# Editing a minibinder against a DUF3783 domain-containing protein

The target was a DUF3783 domain-containing protein from a Deltaproteobacteria bacterium.

Target sequence: MDTNPKILVWNLSDEEMRLFGLFLKDIDGPRLEQIRRDQGHLLVREILFTDKVSSDEFDSNEKVVLFYNVQAEMVQKVVAGIRESEDLPRPIFAVVTQHSIDWKFSHLVEELVKERDYFKAHKGAQPDDH

Starting binder: MSEEEFEVEVKAYLPEDAGIVVLETIKKINGKEIYSIKQIFELDEEEEENFEELIEEFYEFEKEELKEALKELQ

This is the structural model for those sequences.
């Protein structure tokens, strides 16, 4: 159980989840699960391995795809497939680490957003010829 | 009295047929790894060509963030 690859998803619609699931099946990809609002304040480890719910609901407009124990080649295939899709949004992509697995998902989202926003904003600080 | 020693490492991997980078940000305090994030970003052609500069700038940002975070916790 602890070693089975899994993809956790936040804030995709039912149709987006269906399409992502079909794509994953086509490439023999990992199991796909959606993180629920009543799981968002749990540790990532708890979301992966228990049936717990949190006492408070979490909400965020971000779209997040987390890879747990997924081979690098498969991560690349999944990211490339979503990038090429016209029907799927561009989420934050992250790999669960030895540290982030023990953070609340809500905290992990905060950290991922911080890095994504700075990375994009910092690129905008360079002279833009366009 | 001793000062907190902190370190940031940014490891980057650009797969061969890319358009993406896999960035691992690691933060250490007094030699102990306490934080890591591994995030995948899309790069356009210009960003791929300037990859090393983009990573160095990102590293400096993460360093300042950690420095500021440690001040807030005192």
């Amino acid at each position: 159980m602890d070693t089975n690859p899994k993809i956790l998803v936040w804030n995709l619609s039912d149709e987006e989840m269906r399409l992502f699931g079909l794509f994953l099946k086509d490439i023999d990809g990992p199991r796909l699960e959606q993180i629920r609002r009543d799981q968002g304040h749990l540790l990532v480890r708890e979301i992966l391995f228990t049936d717990k719910v949190s006492s408070d609901e979490f909400d965020s407009n971000e779209k997040v795809v987390l890879f747990y124990n997924v081979q690098a080649e498969m991560v690349q295939k999944v990211v490339a497939g979503i990038r090429e899709s016209e029907d799927l949004p561009r989420p934050i992509f992250a790999v669960v680490t030895q540290h982030s697995i023990d953070w609340k998902f809500s905290h992990l989202v905060e950290e991922l957003v911080k890095e994504r926003d700075y990375f994009k904003a910092h690129k905008g600080a360079q002279p833009d010829d366009h | 009295m001793s000062e907190e020693e902190f370190e940031v490492e940014v490891k980057a991997y650009l797969p061969e047929d890319a358009g993406i980078v896999v960035l691992e940000t690691i933060k250490k305090i007094n030699g102990k790894e306490i934080y890591s994030i591994k995030q995948i970003f899309e790069l356009d052609e210009e960003e791929e060509e300037n990859f090393e500069e983009l990573i160095e700038e990102f590293y400096e940002f993460e360093k300042e963030e950690l420095k500021e975070a440690l001040k807030e916790l005192q």

Every verdict on binding here came from a prediction, and the structures too were computed rather than measured.

## Trial 1

Phe61Arg, in the binder's helix, was predicted to be harmless but no help, so the starting design remained the reference, the best so far and the base for further edits. Phenylalanine had rested against target Tyr118. Arginine kept that contact, hydrogen-bonded to the Tyr118 backbone and reached target Ala121, suggesting that its long side chain could stand in for a ring.

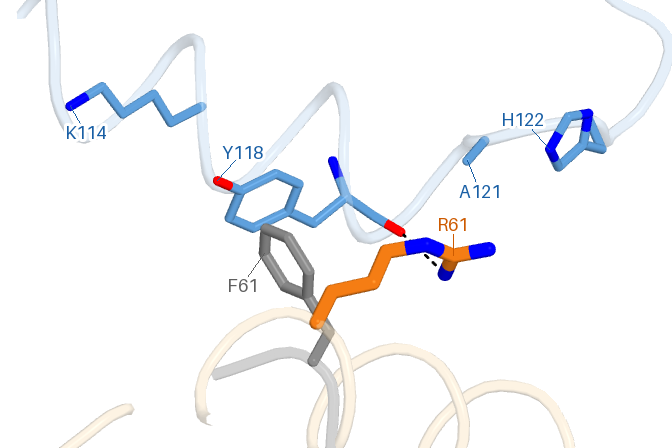
Phe61Arg, with the old side chain gray, the new one orange, and target Lys114, Tyr118, Ala121 and His122 blue. Throughout, dashed lines are the polar contacts of just the one model drawn; only those that persist from model to model count as bonds in the text.

## Trial 2

Glu46Val left the modelled interface about as good as the reference's and was not kept. Neither residue at this helix position made steady contact with the target, which probably explains why removing the charge mattered so little.

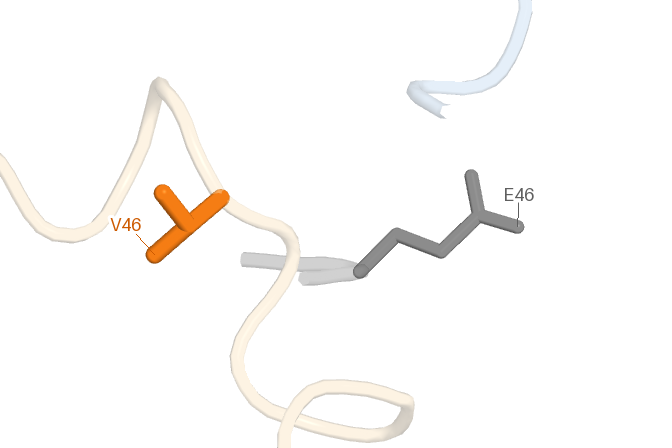
Glu46Val, with the old binder laid onto the new pose and no target residue close enough to draw.

## Trial 3

Ile40Leu + Glu57Gln + Phe58Tyr was computed to be neutral and was dropped. On the binder's third strand, Leu40 preserved the backbone pairing with target Phe93 while trading target Val79 and Ala94 for Val75. In the helix, Gln57 left target His122 and made a backbone hydrogen bond to Tyr118, while Tyr58 added a hydrogen bond to target Glu115 and contact with Phe119.

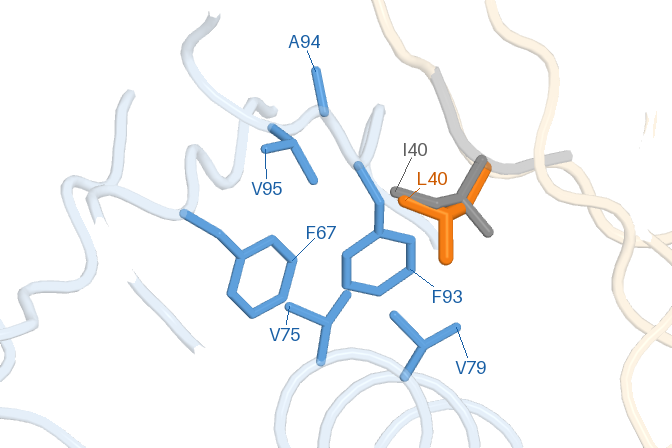
Ile40Leu among target Phe67, Val75, Val79, Phe93, Ala94 and Val95.

## Trial 4

Tyr35Phe was predicted to leave binding much the same, and the reference stood. This third-strand ring still lay against target Trp103 and Glu111 but, lacking its hydroxyl, no longer hydrogen-bonded to Glu111. That bond was apparently dispensable, as can happen where water competes for the same groups.

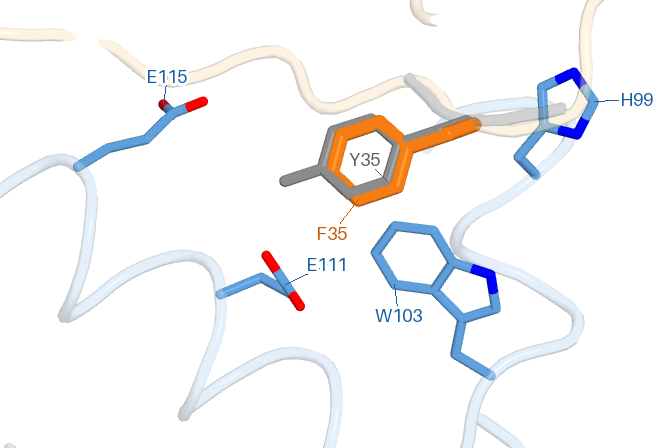
Tyr35Phe beside target His99, Trp103, Glu111 and Glu115.

## Trial 5

With Glu53Asp + Glu62Lys + Glu65Lys, all in the helix, the modelled interface held level, and none was kept. Binder Glu62 had sat near the like-charged target Glu115; lysine formed a salt bridge there and touched target Tyr118. Binder Ile37 and Phe58 lost their packing against Glu115, however, perhaps offsetting the better charge match. Positions 53 and 65 had no steady target contact before or after.

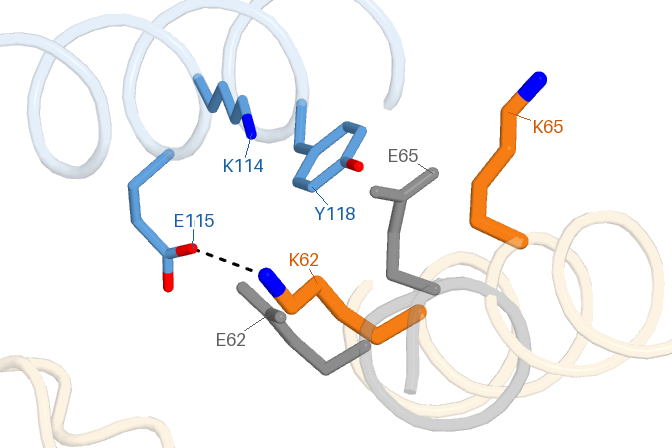
Glu62Lys and Glu65Lys with target Lys114, Glu115 and Tyr118.

## Trial 6

Ile20Thr + Glu57Tyr + Phe58Tyr was predicted to be harmless, without displacing the reference. On the second strand, residue 20 switched from target Val79 to Arg83. Binder Tyr57 lay against target Tyr118 as well as His122. Binder Tyr58 gained a hydrogen bond to target Glu115 while binder Thr25 lost its own, possibly an even exchange.

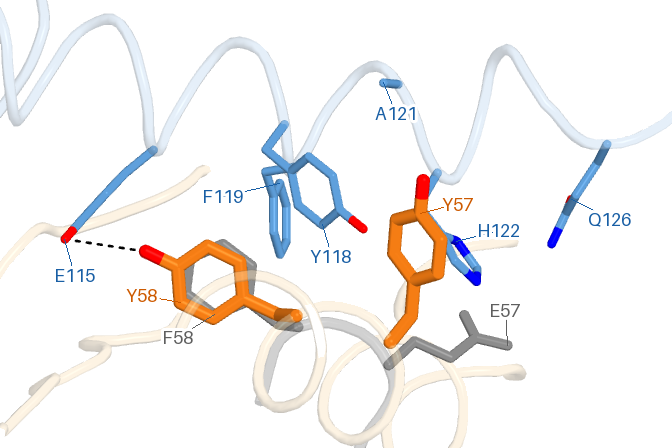
Phe58Tyr and Glu57Tyr near target Glu115, Tyr118, Phe119 and His122.

## Trial 7

Glu47Asp was predicted to boost binding, and this design became the reference. Both acids at this helix position packed against target Lys123 and formed a salt bridge with it, while binder Leu43 lost its packing with target Phe119. The contacts do not explain the gain, though a shorter acid may give up less freedom in holding the same bridge.

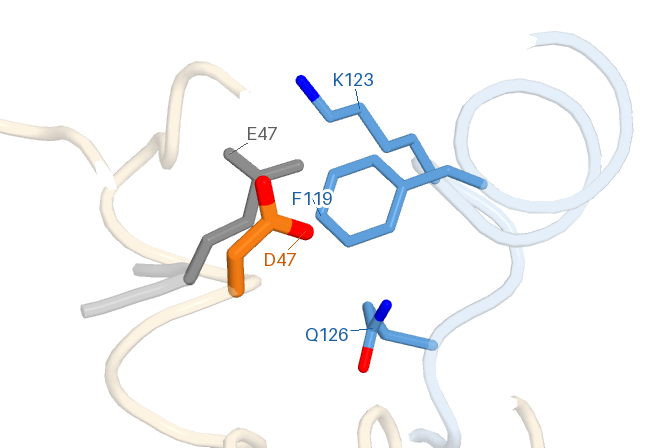
Glu47Asp with target Phe119, Lys123 and Gln126.

## Trial 8

The helix edits Phe61Trp + Glu62Arg + Glu68Lys were computed to be neutral against the new reference and were set aside. The larger ring of Trp61 kept target Lys114 and Tyr118 and extended to Glu115. Arg62 removed the like-charge pairing with target Glu115 but only grazed it and Glu111. Position 68 still had no steady partner on the target.

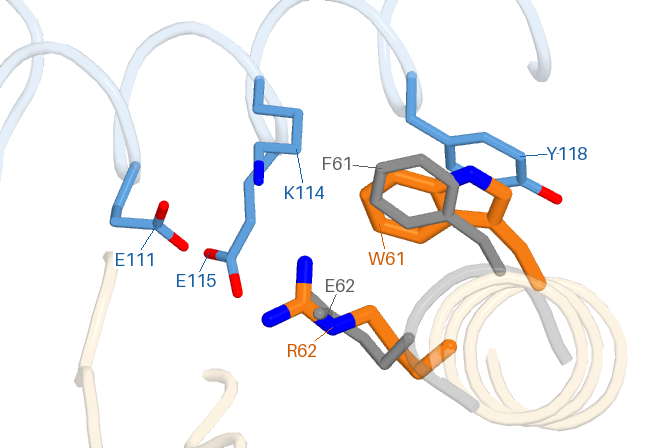
Phe61Trp and Glu62Arg near target Glu111, Lys114, Glu115 and Tyr118.

## Trial 9

With Asp47Glu + Phe58Leu + Glu62Ala, the modelled interface deteriorated, and the reference stayed. Glu47 still bridged to target Lys123, Leu58 kept target Tyr118 but swapped Glu115 for Phe119, and Ala62 made no steady contact. Undoing the helpful aspartate plausibly contributed, although the smaller side chains at 58 and 62 may also have cost some packing.

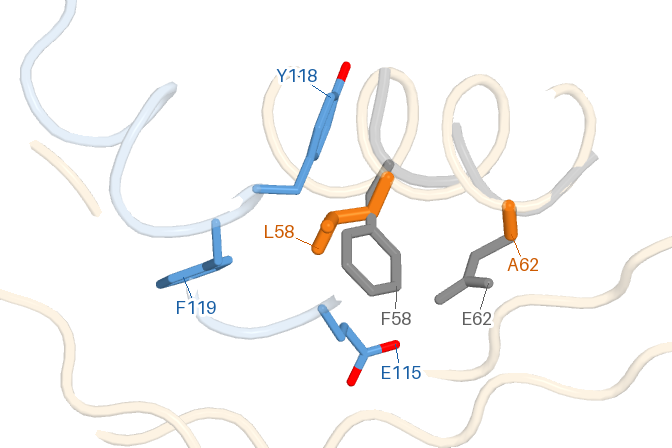
Phe58Leu and Glu62Ala with target Glu115, Tyr118 and Phe119.

## Trial 10

Gln39Leu + Glu42Asp + Leu43Tyr was predicted to diminish binding sharply and was discarded. On the third strand, Gln39 had hydrogen-bonded to the backbone of target Leu112 and to Glu115. Leucine's side chain cannot make such bonds and merely leaned on Glu115. Asp42 kept the salt bridge to target Arg90 but lost Arg83, and Tyr43, in the following loop, settled against target Lys123.

Leaving the polar partners of Gln39 unsatisfied is a plausible cause, though that edit was never tested alone.

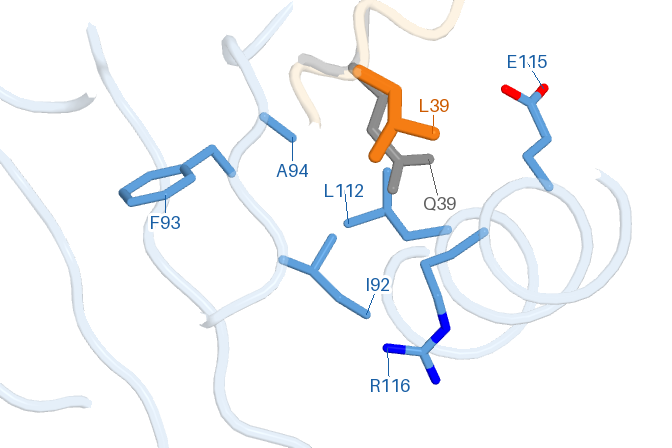
Gln39Leu among target Ile92, Phe93, Ala94, Leu112, Glu115 and Arg116.

## Trial 11

Ile37Leu made little difference to predicted binding and was not adopted. At this third-strand position, leucine let go of target Leu108 but retained Trp103, Glu111, Leu112 and Glu115. This partly hydrophobic patch seemed to accept either branching pattern in an aliphatic side chain of that size.

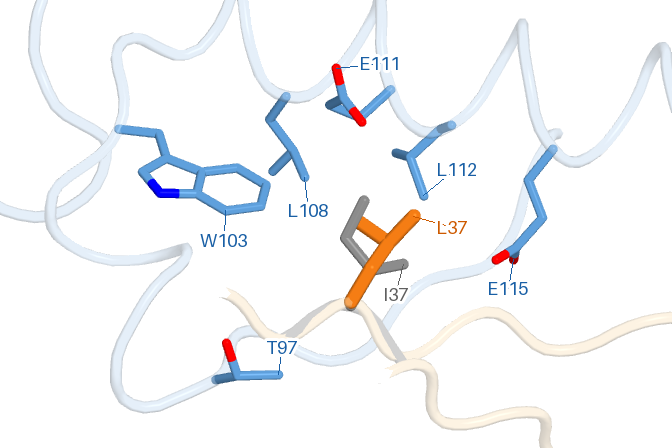
Ile37Leu amid target Trp103, Leu108, Glu111, Leu112 and Glu115.

## Trial 12

Asn50Tyr was computed to be unfavorable and was dropped. Neither side chain at this helix position steadily touched the target, so there was no direct explanation. Elsewhere, binder Ala18 and Ile20 lost their contacts with target Arg83, and binder Ile37 lost target Leu108, hinting at a shift in how the binder sat.

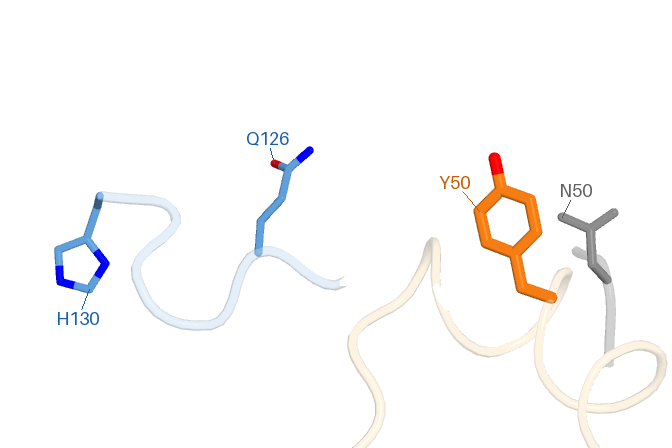
Asn50Tyr with target Gln126 and His130.

## Trial 13

Thr25Pro was predicted to be harmless, leaving the reference in place. On the second strand, threonine had hydrogen-bonded to target Glu115, which proline only brushed. That bond appeared unnecessary, though proline lacks a backbone NH and generally remains a risk to a strand's fold.

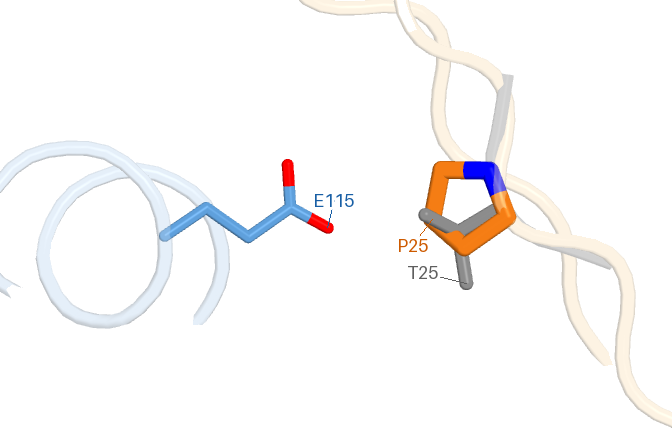
Thr25Pro beside target Glu115.

## Trial 14

Leu23Phe + Glu53Leu + Glu57Leu was predicted to be harmful and went no further. On the second strand, Leu23 had touched target Phe119, whereas the bulkier phenylalanine found no steady partner. Neither did Leu53, while Leu57 kept its predecessor's contacts and added packing against target Tyr118. Binder Thr25 and Gln39 lost hydrogen bonds to target Glu115, as did the Glu42 backbone to target Lys123, so the harm may have been partly indirect.

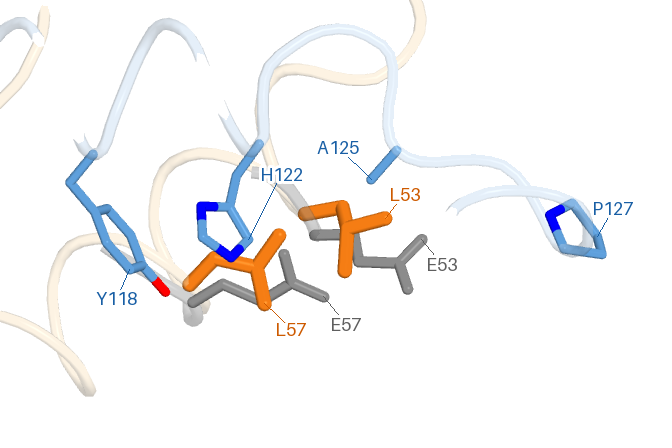
Glu57Leu and Glu53Leu with target Tyr118, His122, Ala125 and Pro127.

## Trial 15

After Glu33Asp + Ser36Tyr + Lys38Arg, all on the third strand, the modelled interface was no better or worse, and the reference stood. The shorter Asp33 lost the hydrogen bonds to target Gln98 and His99. Tyr36 spread over those residues but gave up serine's side-chain bond to target Thr97. Backbone bonds from binder positions 36 and 38 to target Thr97 and Val95 survived, which may explain the tolerance.

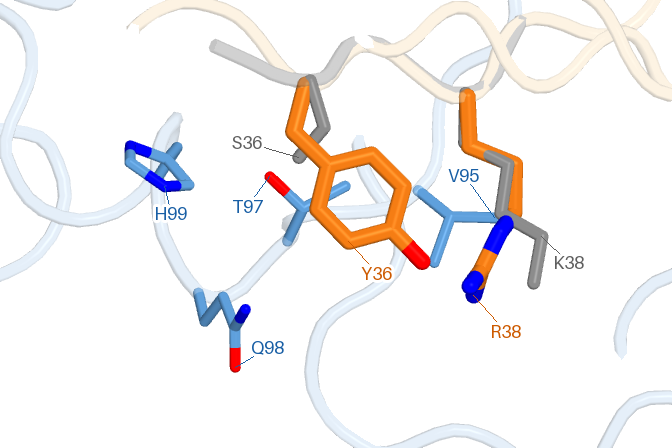
Ser36Tyr and Lys38Arg along target Val95, Thr97, Gln98 and His99.

## Trial 16

Tyr35His + Ile40Trp + Asn50Gln was computed to be neutral and was not carried forward. Trp40 kept the backbone pairing with target Phe93 and reached Val75 and Val95 while losing Phe67, so this hydrophobic patch seemed to have room for a large ring. His35 held on to target Trp103 but not Glu111, and Gln50 only skimmed target His122.

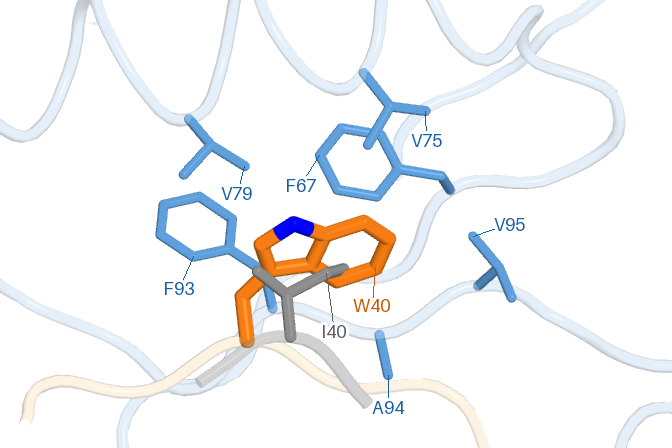
Ile40Trp among target Phe67, Val75, Val79, Phe93, Ala94 and Val95.

## Trial 17

Gly19Glu was predicted to diminish binding and was discarded. The loop glycine had scarcely reached target Arg83, whereas glutamate gave packing, a backbone hydrogen bond and a salt bridge there. Yet binder Ala18 and Ile20 lost their own hold on Arg83, and binder Ile37 lost target Leu108. The new bridge may have displaced better contacts, or the loop may have needed glycine's flexibility.

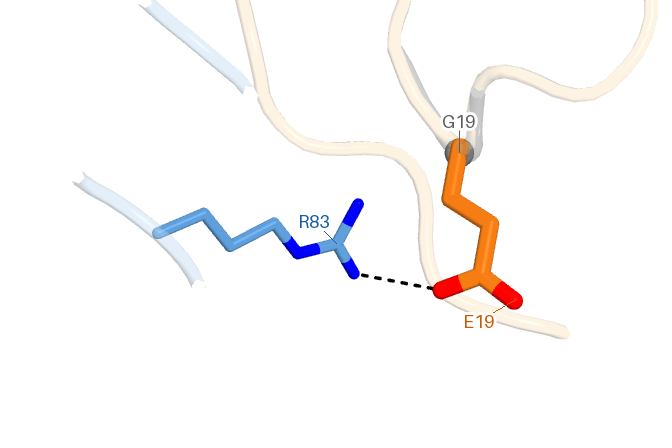
Gly19Glu beside target Arg83.

## Trial 18

With Ile20Leu + Leu23Arg + Glu42Thr, the modelled interface deteriorated greatly, and the reference stayed. Neutral Thr42 still touched target Arg83 but lost the salt bridges to Arg83 and Arg90 and the backbone bond to Lys123. Leu20 moved from target Arg83 to Gln76 and Val79. Arg23 bridged to target Glu115, which binder Ile37 and Phe41 no longer packed against.

Taking the acid away from the target's arginines is a likely cause, though these edits were not separated.

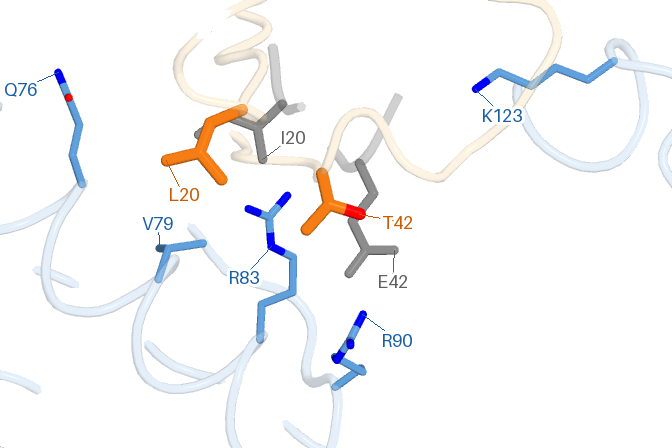
Glu42Thr and Ile20Leu with target Gln76, Val79, Arg83, Arg90 and Lys123.

## Trial 19

Glu42Asp + Glu57Asn + Phe61Trp was computed to be favorable and became the reference. Unlike in trial 10, Asp42 kept the salt bridges to both target Arg83 and Arg90, and it added packing against Arg90. Asn57 retained the backbone bond to target Tyr118 but left His122, and Trp61 added target Glu115 to Lys114 and Tyr118.

A snugger acid and a broader ring may have helped together. No single edit can take the credit, as Asp42 had also appeared in a much poorer design and Trp61 in a neutral one.

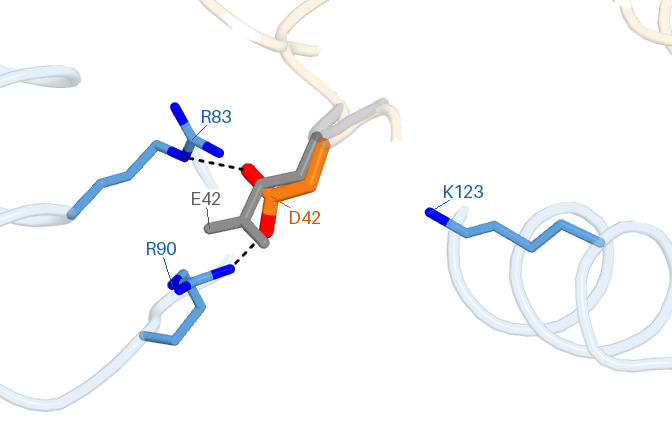
Glu42Asp with target Arg83, Arg90 and Lys123.

## The best design and what the target wants

The best design came from trial 19 and carried Glu42Asp + Glu47Asp + Glu57Asn + Phe61Trp. It was predicted to bind better than the start, with a confidently modelled interface.

Final binder: MSEEEFEVEVKAYLPEDAGIVVLETIKKINGKEIYSIKQIFDLDEEDEENFEELIENFYEWEKEELKEALKELQ

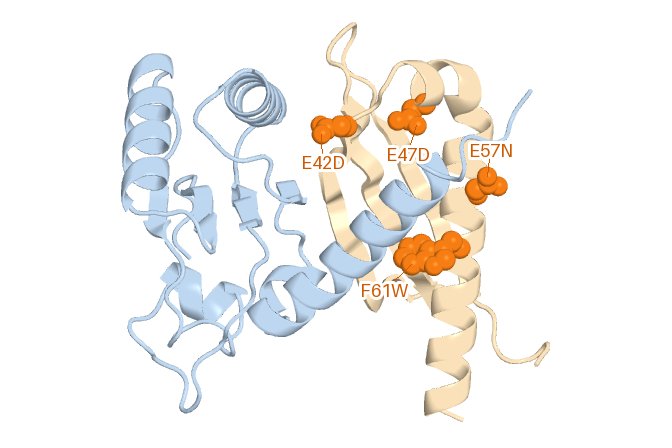
The final complex, with the target pale blue, the binder pale orange and the side chains that differ from the start as orange spheres.

The predictions favored a binder whose third strand paired, through the backbone at positions 38 and 40, with target Val95 and Phe93. Hydrophobic side chains accompanied that pairing: isoleucine or leucine at 37 against target Trp103 and Leu112, and the never-edited Phe41 against target Phe119. Position 40 tolerated leucine or tryptophan in combined edits, and position 35 accepted different rings against target Trp103.

They also favored acids facing the target's basic residues, at binder 42 for Arg83 and Arg90 and at binder 47 for Lys123. Aspartate at 47 was the only edit predicted to help by itself. The best design also kept polar Gln39 bonded to target Leu112 and Glu115, and aromatics at 58 and 61 against target Tyr118.

The predictions argued against glutamate at binder 19 and tyrosine at 50. With less certainty about the individual edits, they also disfavored replacing Leu23, making 39 hydrophobic or removing the charge at 42. New salt bridges and hydrogen bonds often brought no predicted gain when neighboring contacts were lost in return.